The target is damage-inducible protein CinA from a Flavobacteriales bacterium.

Target sequence: MKILPKDLSKILLENKFTISVAESCSAGGISSCICSVPGSSTYFLGGIVAYSNLSKQRDLGVREEDIKKFSEVSDVVAKQMSLGVKRKFNSDFSISTTGYSGPDGLDVGKVFISISNPLETVVKKYDFKGSRQEITNQIIETSLQNLISEIKLFIFSNK

Starting minibinder sequence: MKPYKVYVYDKEKDEFSMEEFDDAQDMYDYMIEVLEENPNAIVYKFENGGSGYAEVFETKEEVEEDLEEFENA

Backbone model:
Amino acid sequence: MKILPKDLSKILLENKFTISVAESCSAGGISSCICSVPGSSTYFLGGIVAYSNLSKQRDLGVREEDIKKFSEVSDVVAKQMSLGVKRKFNSDFSISTTGYSGPDGLDVGKVFISISNPLETVVKKYDFKGSRQEITNQIIETSLQNLISEIKLFIFSNK
Amino acid sequence: MKPYKVYVYDKEKDEFSMEEFDDAQDMYDYMIEVLEENPNAIVYKFENGGSGYAEVFETKEEVEEDLEEFENA
Repeated sequence: MKILPKDLSKILLENKFTISVAESCSAGGISSCICSVPGSSTYFLGGIVAYSNLSKQRDLGVREEDIKKFSEVSDVVAKQMSLGVKRKFNSDFSISTTGYSGPDGLDVGKVFISISNPLETVVKKYDFKGSRQEITNQIIETSLQNLISEIKLFIFSNK
Repeated sequence: MKPYKVYVYDKEKDEFSMEEFDDAQDMYDYMIEVLEENPNAIVYKFENGGSGYAEVFETKEEVEEDLEEFENA
């Protein structure tokens, strides 16, 4: 975990890229890890903890009908969250998380992580295991890892 | 232009590579082999010569599921 925020800082600074985050199930943990690196305000433009369906709609532009049709824990909603926050902060990249960290409910550990680069958006579904805290930690670590690899992919594939 | 492009990111080495394929089965065989041999790999599948939507695979089981869906579609 501790190495990932520094690796992210390095690639963002070297390429003058900016990021924003939209967090539901990760509850600000991704933002906290990003901010743990001194100087992160250079590339971290901000984030939104969209912990309610109203906040997803009002603050990120997630469509109510898509929440009703697909659930707020879906690839469709995760994609809208990452696009919404990227637009709101005008960042080069963004990441969103929506899912069930437990302990309540039927789909504990079901999480969608979406990353928007300047051109495209990628969404992946995960089935994390463990306690609420273990699932949350996996969400945060996976999110940082995916953000780093997606930025590197963008650099490699477009230059 | 070949219809299938695969990027492989090795998290430990911090290295990318790219391979192109004419045949989907050759692409799937490659992706499975990469993930069998390297638990630190992330595999990105592109169709139509690297344009459009990328699919992400972190385990060979995920690739095998995608292959099964492809074969049964």

Every structure and outcome here is a computed view of the interface, and none comes from an experiment.

## Trial 1: Y44S

Y44S gives a poorer predicted binder than the starting design, our first template. On the binder's third strand, Tyr44 hydrogen-bonds to target Ser149 and lies against Glu150 and Leu153. Serine keeps a hydroxyl but probably lacks the reach and surface for these jobs, and the variant cannot be placed reliably.

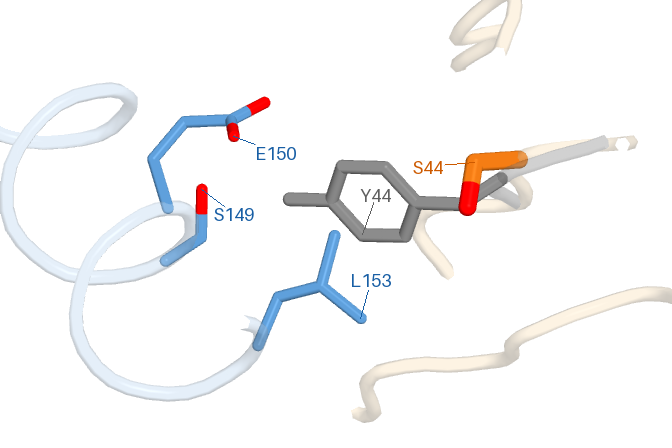
Y44S laid onto the template's pose, with the old side chain gray, the new one orange, and target Ser149, Glu150 and Leu153 blue. Throughout, dashed lines are the polar contacts of just the one model drawn; the discussion ignores those that don't recur across predictions.

## Trial 2: F16M + A54T

F16M + A54T comes out ahead in the prediction and becomes the template. On the binder's second strand, Met16 covers target Lys152, Leu153 and Phe156, as phenylalanine did. Binder loop residue Ala54 grazes target Val122, whereas Thr54 has no stable contact. Flexible methionine may fit the patch more comfortably, but neither substitution is tested alone.

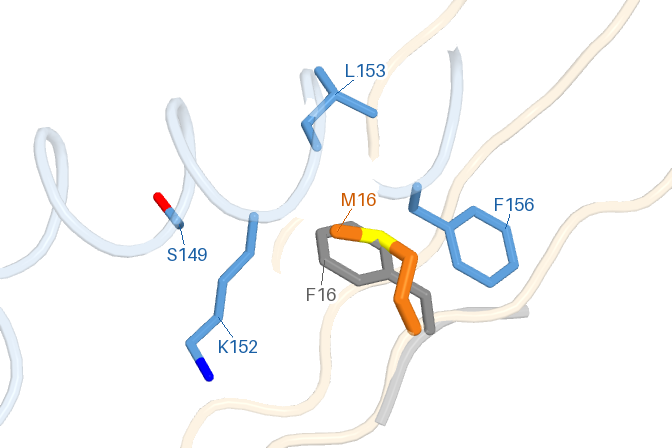
F16M beside target Lys152, Leu153 and Phe156.

## Trial 3: Y44Q

Y44Q is predicted to be very harmful. Binder Tyr44 bonds to target Ser149 and rests on Leu153; with glutamine, no dependable binding arrangement emerges. Glutamine and serine can both form hydrogen bonds, which suggests that the rigid aromatic ring is what they lack.

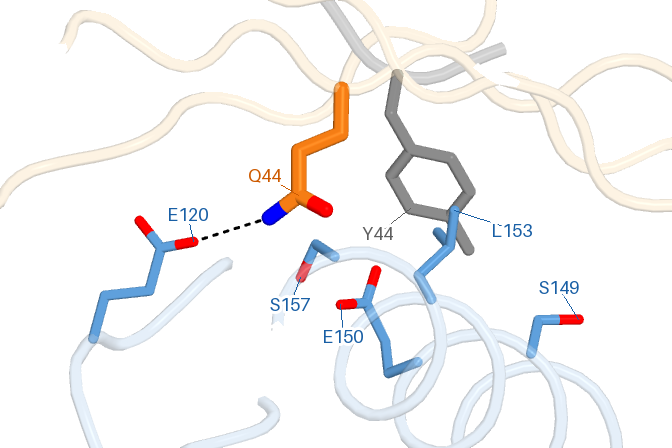
Y44Q with target Ser149, Glu150 and Leu153.

## Trial 4: M16I

With M16I, the design falls behind in the prediction. Binder Ile16 still touches target Lys152 and Phe156 but loses Leu153, and a new hydrogen bond from binder Tyr9 to Lys152 does not compensate. Isoleucine branches near the backbone and probably cannot reach as far as methionine or phenylalanine.

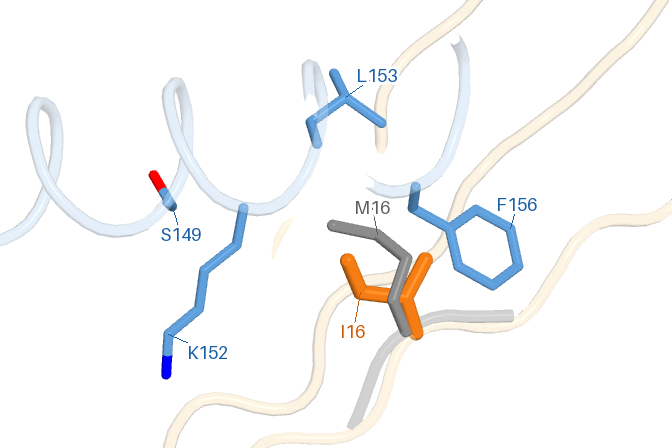
M16I near target Lys152, Leu153 and Phe156.

## Trial 5: E58I

E58I is predicted to be harmless, and the template is unchanged. In a binder loop, Glu58 leans on target Lys124 and hydrogen-bonds to Tyr126. Isoleucine keeps only the Lys124 contact, so that hydrogen bond appears dispensable here.

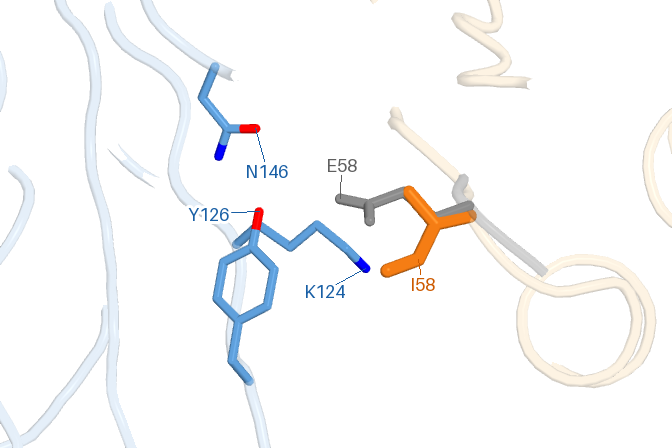
E58I with target Lys124, Tyr126 and Asn146.

## Trial 6: V43I + E55Q

V43I + E55Q comes out about level in the prediction and is not retained. These positions, on the binder's third and fourth strands, have no lasting target contact before or after. Binder Tyr44 gains packing against target Ser149, without evident benefit.

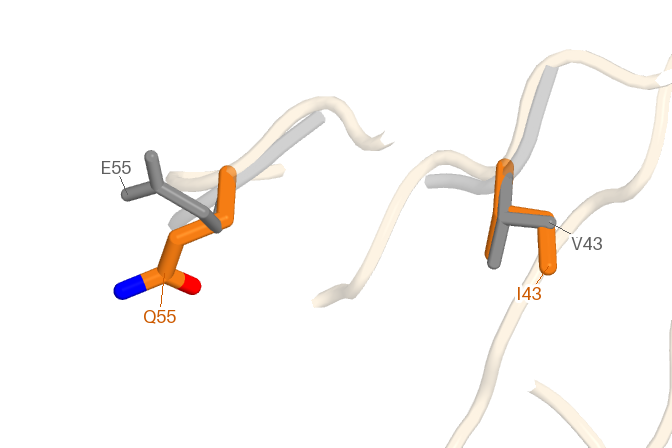
V43I + E55Q, with no target residue close enough to draw.

## Trial 7: Y44Q + G50S + E58D

Y44Q + G50S + E58D makes a far poorer predicted binder, too uncertainly positioned to assign contacts. In the template, Tyr44 and Glu58 engage the target, while loop residue Gly50 does not. Y44Q alone is similarly damaging and could account for the result.

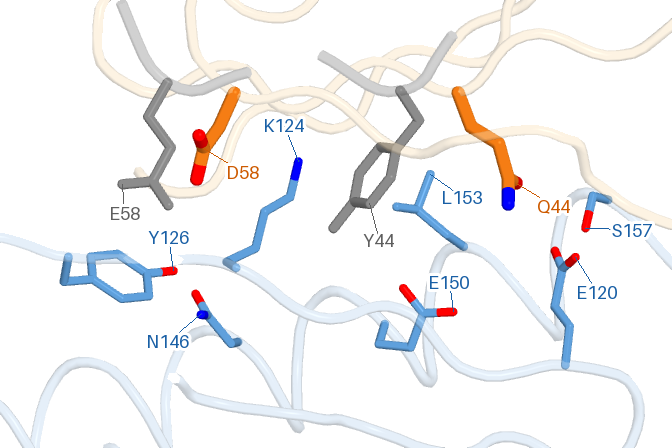
Y44Q and E58D among target residues including Lys124, Tyr126 and Leu153.

## Trial 8: E58D

On its own, E58D is predicted to be neutral, so the template stays. The shorter binder Asp58 trades packing on target Lys124 and a hydrogen bond to Tyr126 for a salt bridge, a pairing of opposite charges, with Lys124. This strengthens the case against Y44Q in trial 7.

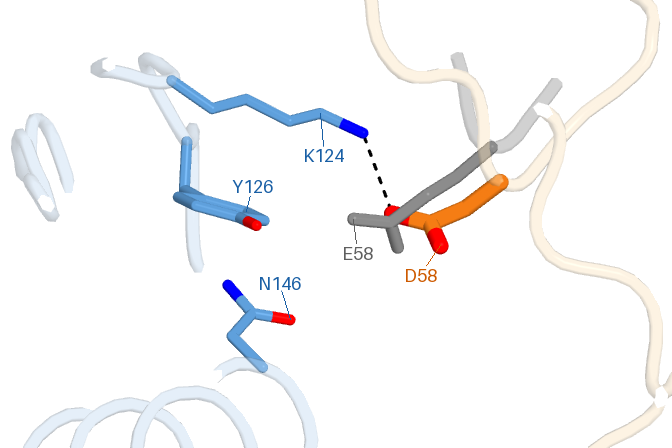
E58D beside target Lys124 and Tyr126.

## Trial 9: M16V + I42H

The pair M16V + I42H is predicted to be harmful. On the binder's third strand, His42 turns a glancing contact with target Ser149 into packing and a hydrogen bond, and binder Val56 gains target Val122. However, binder Val16 loses target Leu153, just as Ile16 does, making the short, branched side chain the likelier cause.

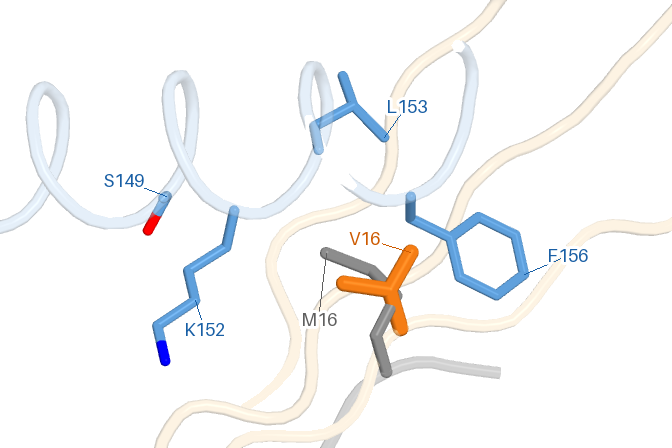
M16V with target Lys152, Leu153 and Phe156.

## Trial 10: Y9L + D14A + F46W

Y9L + D14A + F46W lands far behind in the prediction, with no trustworthy placement. Three binder strands change at once: in the template, Tyr9 lies against target Ser149 and Lys152, Asp14 forms a salt bridge with Lys152, and Phe46 touches target Leu153. Losing a ring, removing a charge and adding bulk could each contribute.

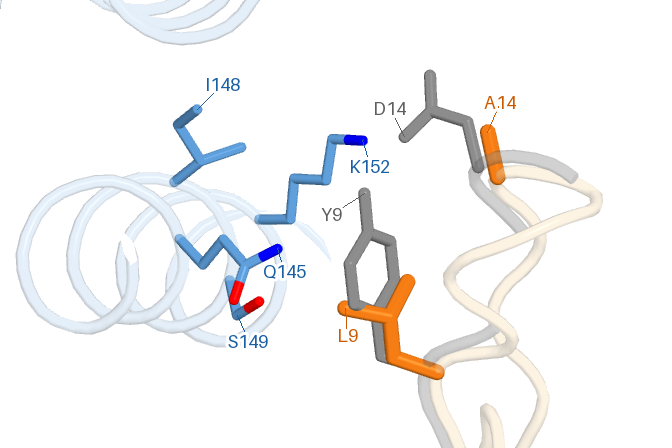
Y9L and D14A near target Ser149 and Lys152.

## Trial 11: Y9L + E58D

Y9L + E58D yields a poorer predicted binder. On the binder's first strand, Leu9 retains contact with target Ser149 and Lys152. Binder Asp58 pairs with target Lys124, while binder Val56 loses touch with that lysine. Since E58D alone is neutral, suspicion falls on Y9L, although leucine's own contacts do not explain the drop.

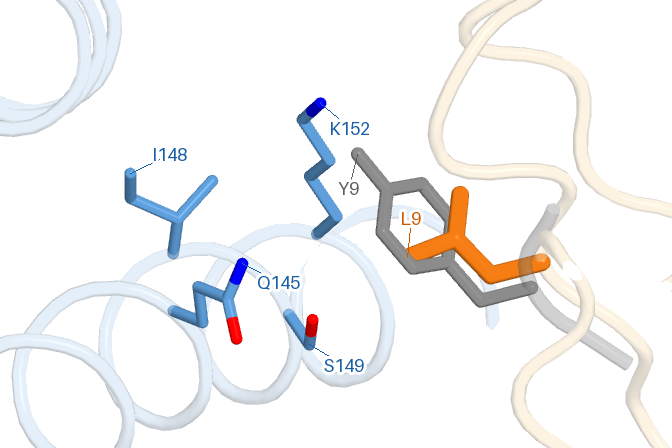
Y9L with target Gln145, Ile148, Ser149 and Lys152.

## Trial 12: Y53P

Y53P is predicted to be helpful and joins the template. Binder loop residue Tyr53 touches target Val122, Glu150 and Leu153, hydrogen-bonding to Glu150 and, through the backbone, to Glu120. Proline keeps only Val122 and Leu153, but binder Ser51 now bonds to Glu120 and binder Val56 meets Val122. Proline restricts the backbone and may settle the loop into a more suitable shape.

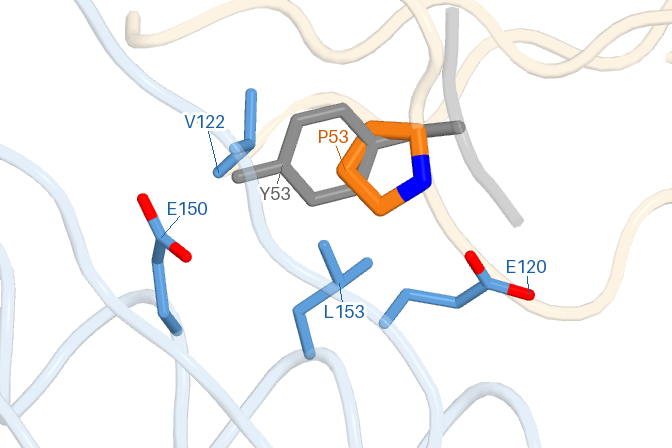
Y53P beside target Glu120, Val122, Glu150 and Leu153.

## Trial 13: M31A + Y44Q

M31A + Y44Q comes out far behind the new template in the prediction, and no reliable complex forms in the model. Met31, in the binder's first helix, has no persistent target contact. The probable cause is again removal of binder Tyr44, which here engages target Ser149, Glu150 and Leu153.

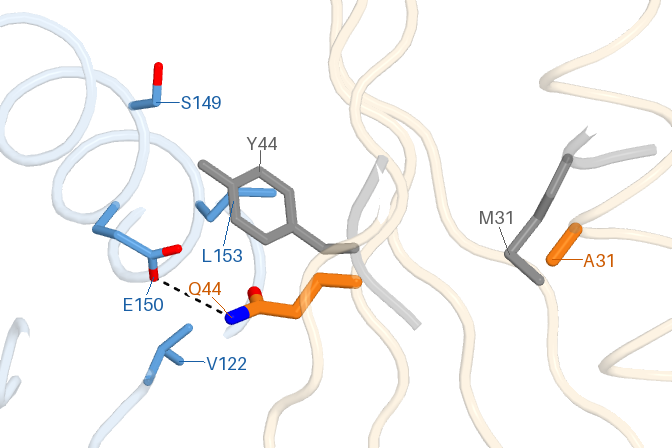
M31A + Y44Q with target Ser149, Glu150 and Leu153.

## Trial 14: E58M + E62W

The E58M + E62W variant is a poorer predicted binder. Binder Met58 loses Glu58's hold on target Lys124 and Tyr126, only brushing Tyr126 and Asn146. In the binder's second helix, Trp62 replaces a salt bridge to Lys124 with packing on Lys124 and Tyr126. Removing both acids near this lysine may be the cost, despite new contacts that include a salt bridge to it from binder Glu55.

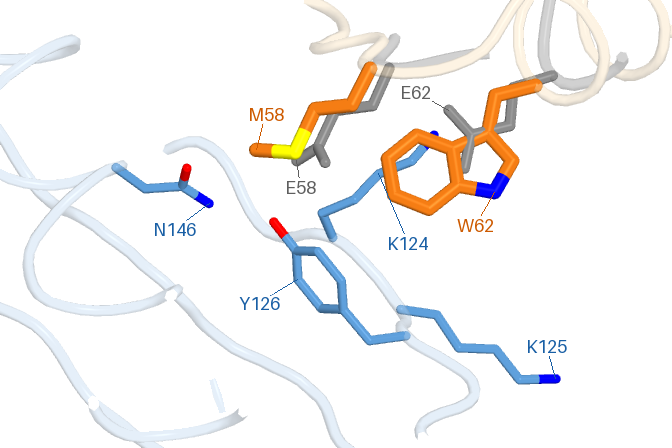
E58M + E62W around target Lys124 and Tyr126.

## Trial 15: Y9L + E19K + P53Y

Y9L + E19K + P53Y is predicted to be strongly harmful. Binder Leu9 keeps tyrosine's partners, and position 19 on the second strand stays out of the interface. Binder Tyr53 recovers its earlier contacts, but Ser51 loses target Glu120, and binder Tyr44 loses its bond to target Ser149 and packing on Glu150. Undoing the proline while adding the suspect Y9L plausibly combines two penalties.

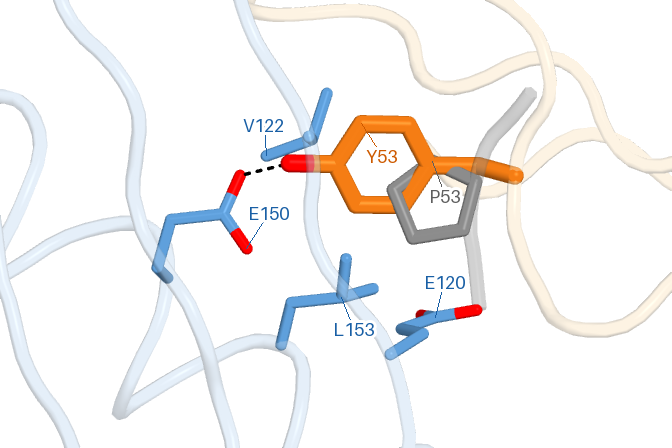
P53Y with target Glu120, Val122, Glu150 and Leu153.

## Trial 16: Y7W + I42V + S51E

Y7W + I42V + S51E produces a much poorer predicted binder. On the binder's first strand, Trp7 keeps target Leu153, Phe156 and Ser157, while binder position 42 remains marginal. Binder Glu51 loses serine's bond to target Glu120, perhaps through charge repulsion. Hydrogen bonds from binder Tyr44 to target Ser149 and binder Glu58 to target Tyr126 also vanish. No single substitution can be blamed.

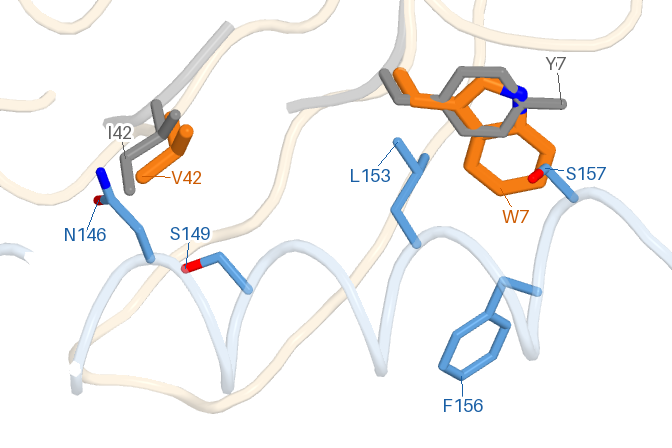
Y7W and I42V near target Ser149, Leu153, Phe156 and Ser157.

## Trial 17: L67R

L67R leaves the prediction about where it was and is not adopted. Neither leucine nor arginine at this site in the binder's second helix makes sustained contact with the target, which fits the lack of effect.

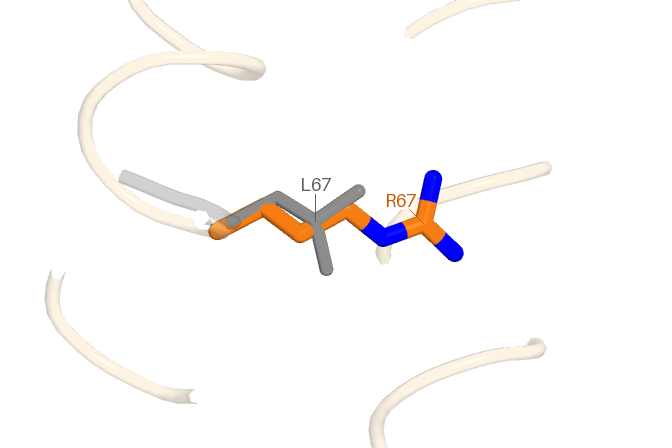
L67R, with no target residue near enough to show.

## Trial 18: K11H + F46K + E58D

K11H + F46K + E58D gives a better predicted binder and is carried forward. In a binder loop, His11 touches target Gln145 as lysine did. Binder Lys46 gives up target Leu153 and only skims Glu120 and Ser157, while binder Asp58 exchanges target Tyr126 for a salt bridge with Lys124.

Elsewhere, binder Met18 gains target Phe156, binder Thr54 takes over bonding to Glu120 from Ser51, and binder Pro53 loses its packing. This rearrangement may underlie the gain. E58D is neutral on an earlier template, but the individual contributions here remain unresolved.

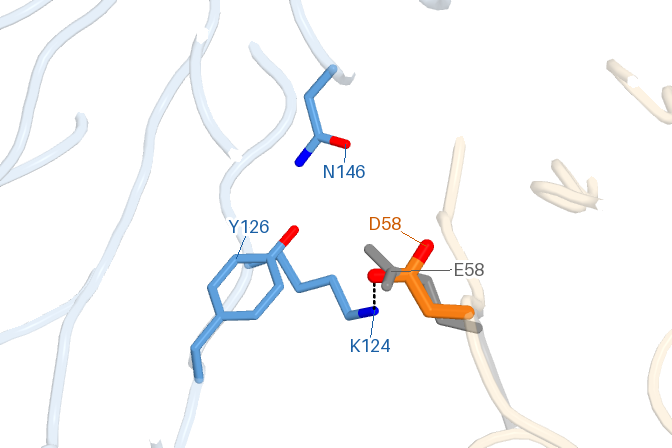
E58D alongside target Lys124, Tyr126 and Asn146.

## What the target wants

The best design overall carries K11H + F16M + F46K + Y53P + A54T + E58D. It is a far better predicted binder than the start, with a confidently modelled interface.

Final sequence: MKPYKVYVYDHEKDEMSMEEFDDAQDMYDYMIEVLEENPNAIVYKKENGGSGPTEVFDTKEEVEEDLEEFENA

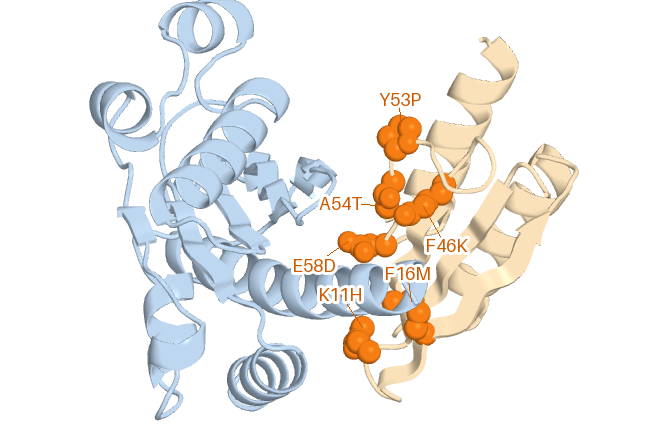
The final complex, with the target pale blue, the binder pale orange and side chains that differ from the start as orange spheres.

The predictions favor aromatic and long nonpolar side chains against the target helix bearing Ser149, Lys152, Leu153 and Phe156. Binder Tyr44 is the clearest requirement, supplying both a ring and a hydrogen bond. Binder position 16 does best with a side chain that reaches Leu153, such as methionine, and tyrosine seems preferable at 9. Binder Tyr7 and Met18 extend the packing, and Asp14 pairs with target Lys152, though none is tested alone.

On the neighboring target strand and loop, the favored design sets binder Val56 against Val122 and Lys124, bonds binder Thr54 to Glu120, and offers Lys124 acids at binder positions 58 and 62. Position 58 is tolerant when changed alone, and proline at 53 is favored, possibly for loop shape.

The predictions argue against serine or glutamine at binder position 44 and isoleucine or valine at 16. More tentatively, they disfavor leucine at 9, an acid at 51, and removing the acids at 58 and 62 together.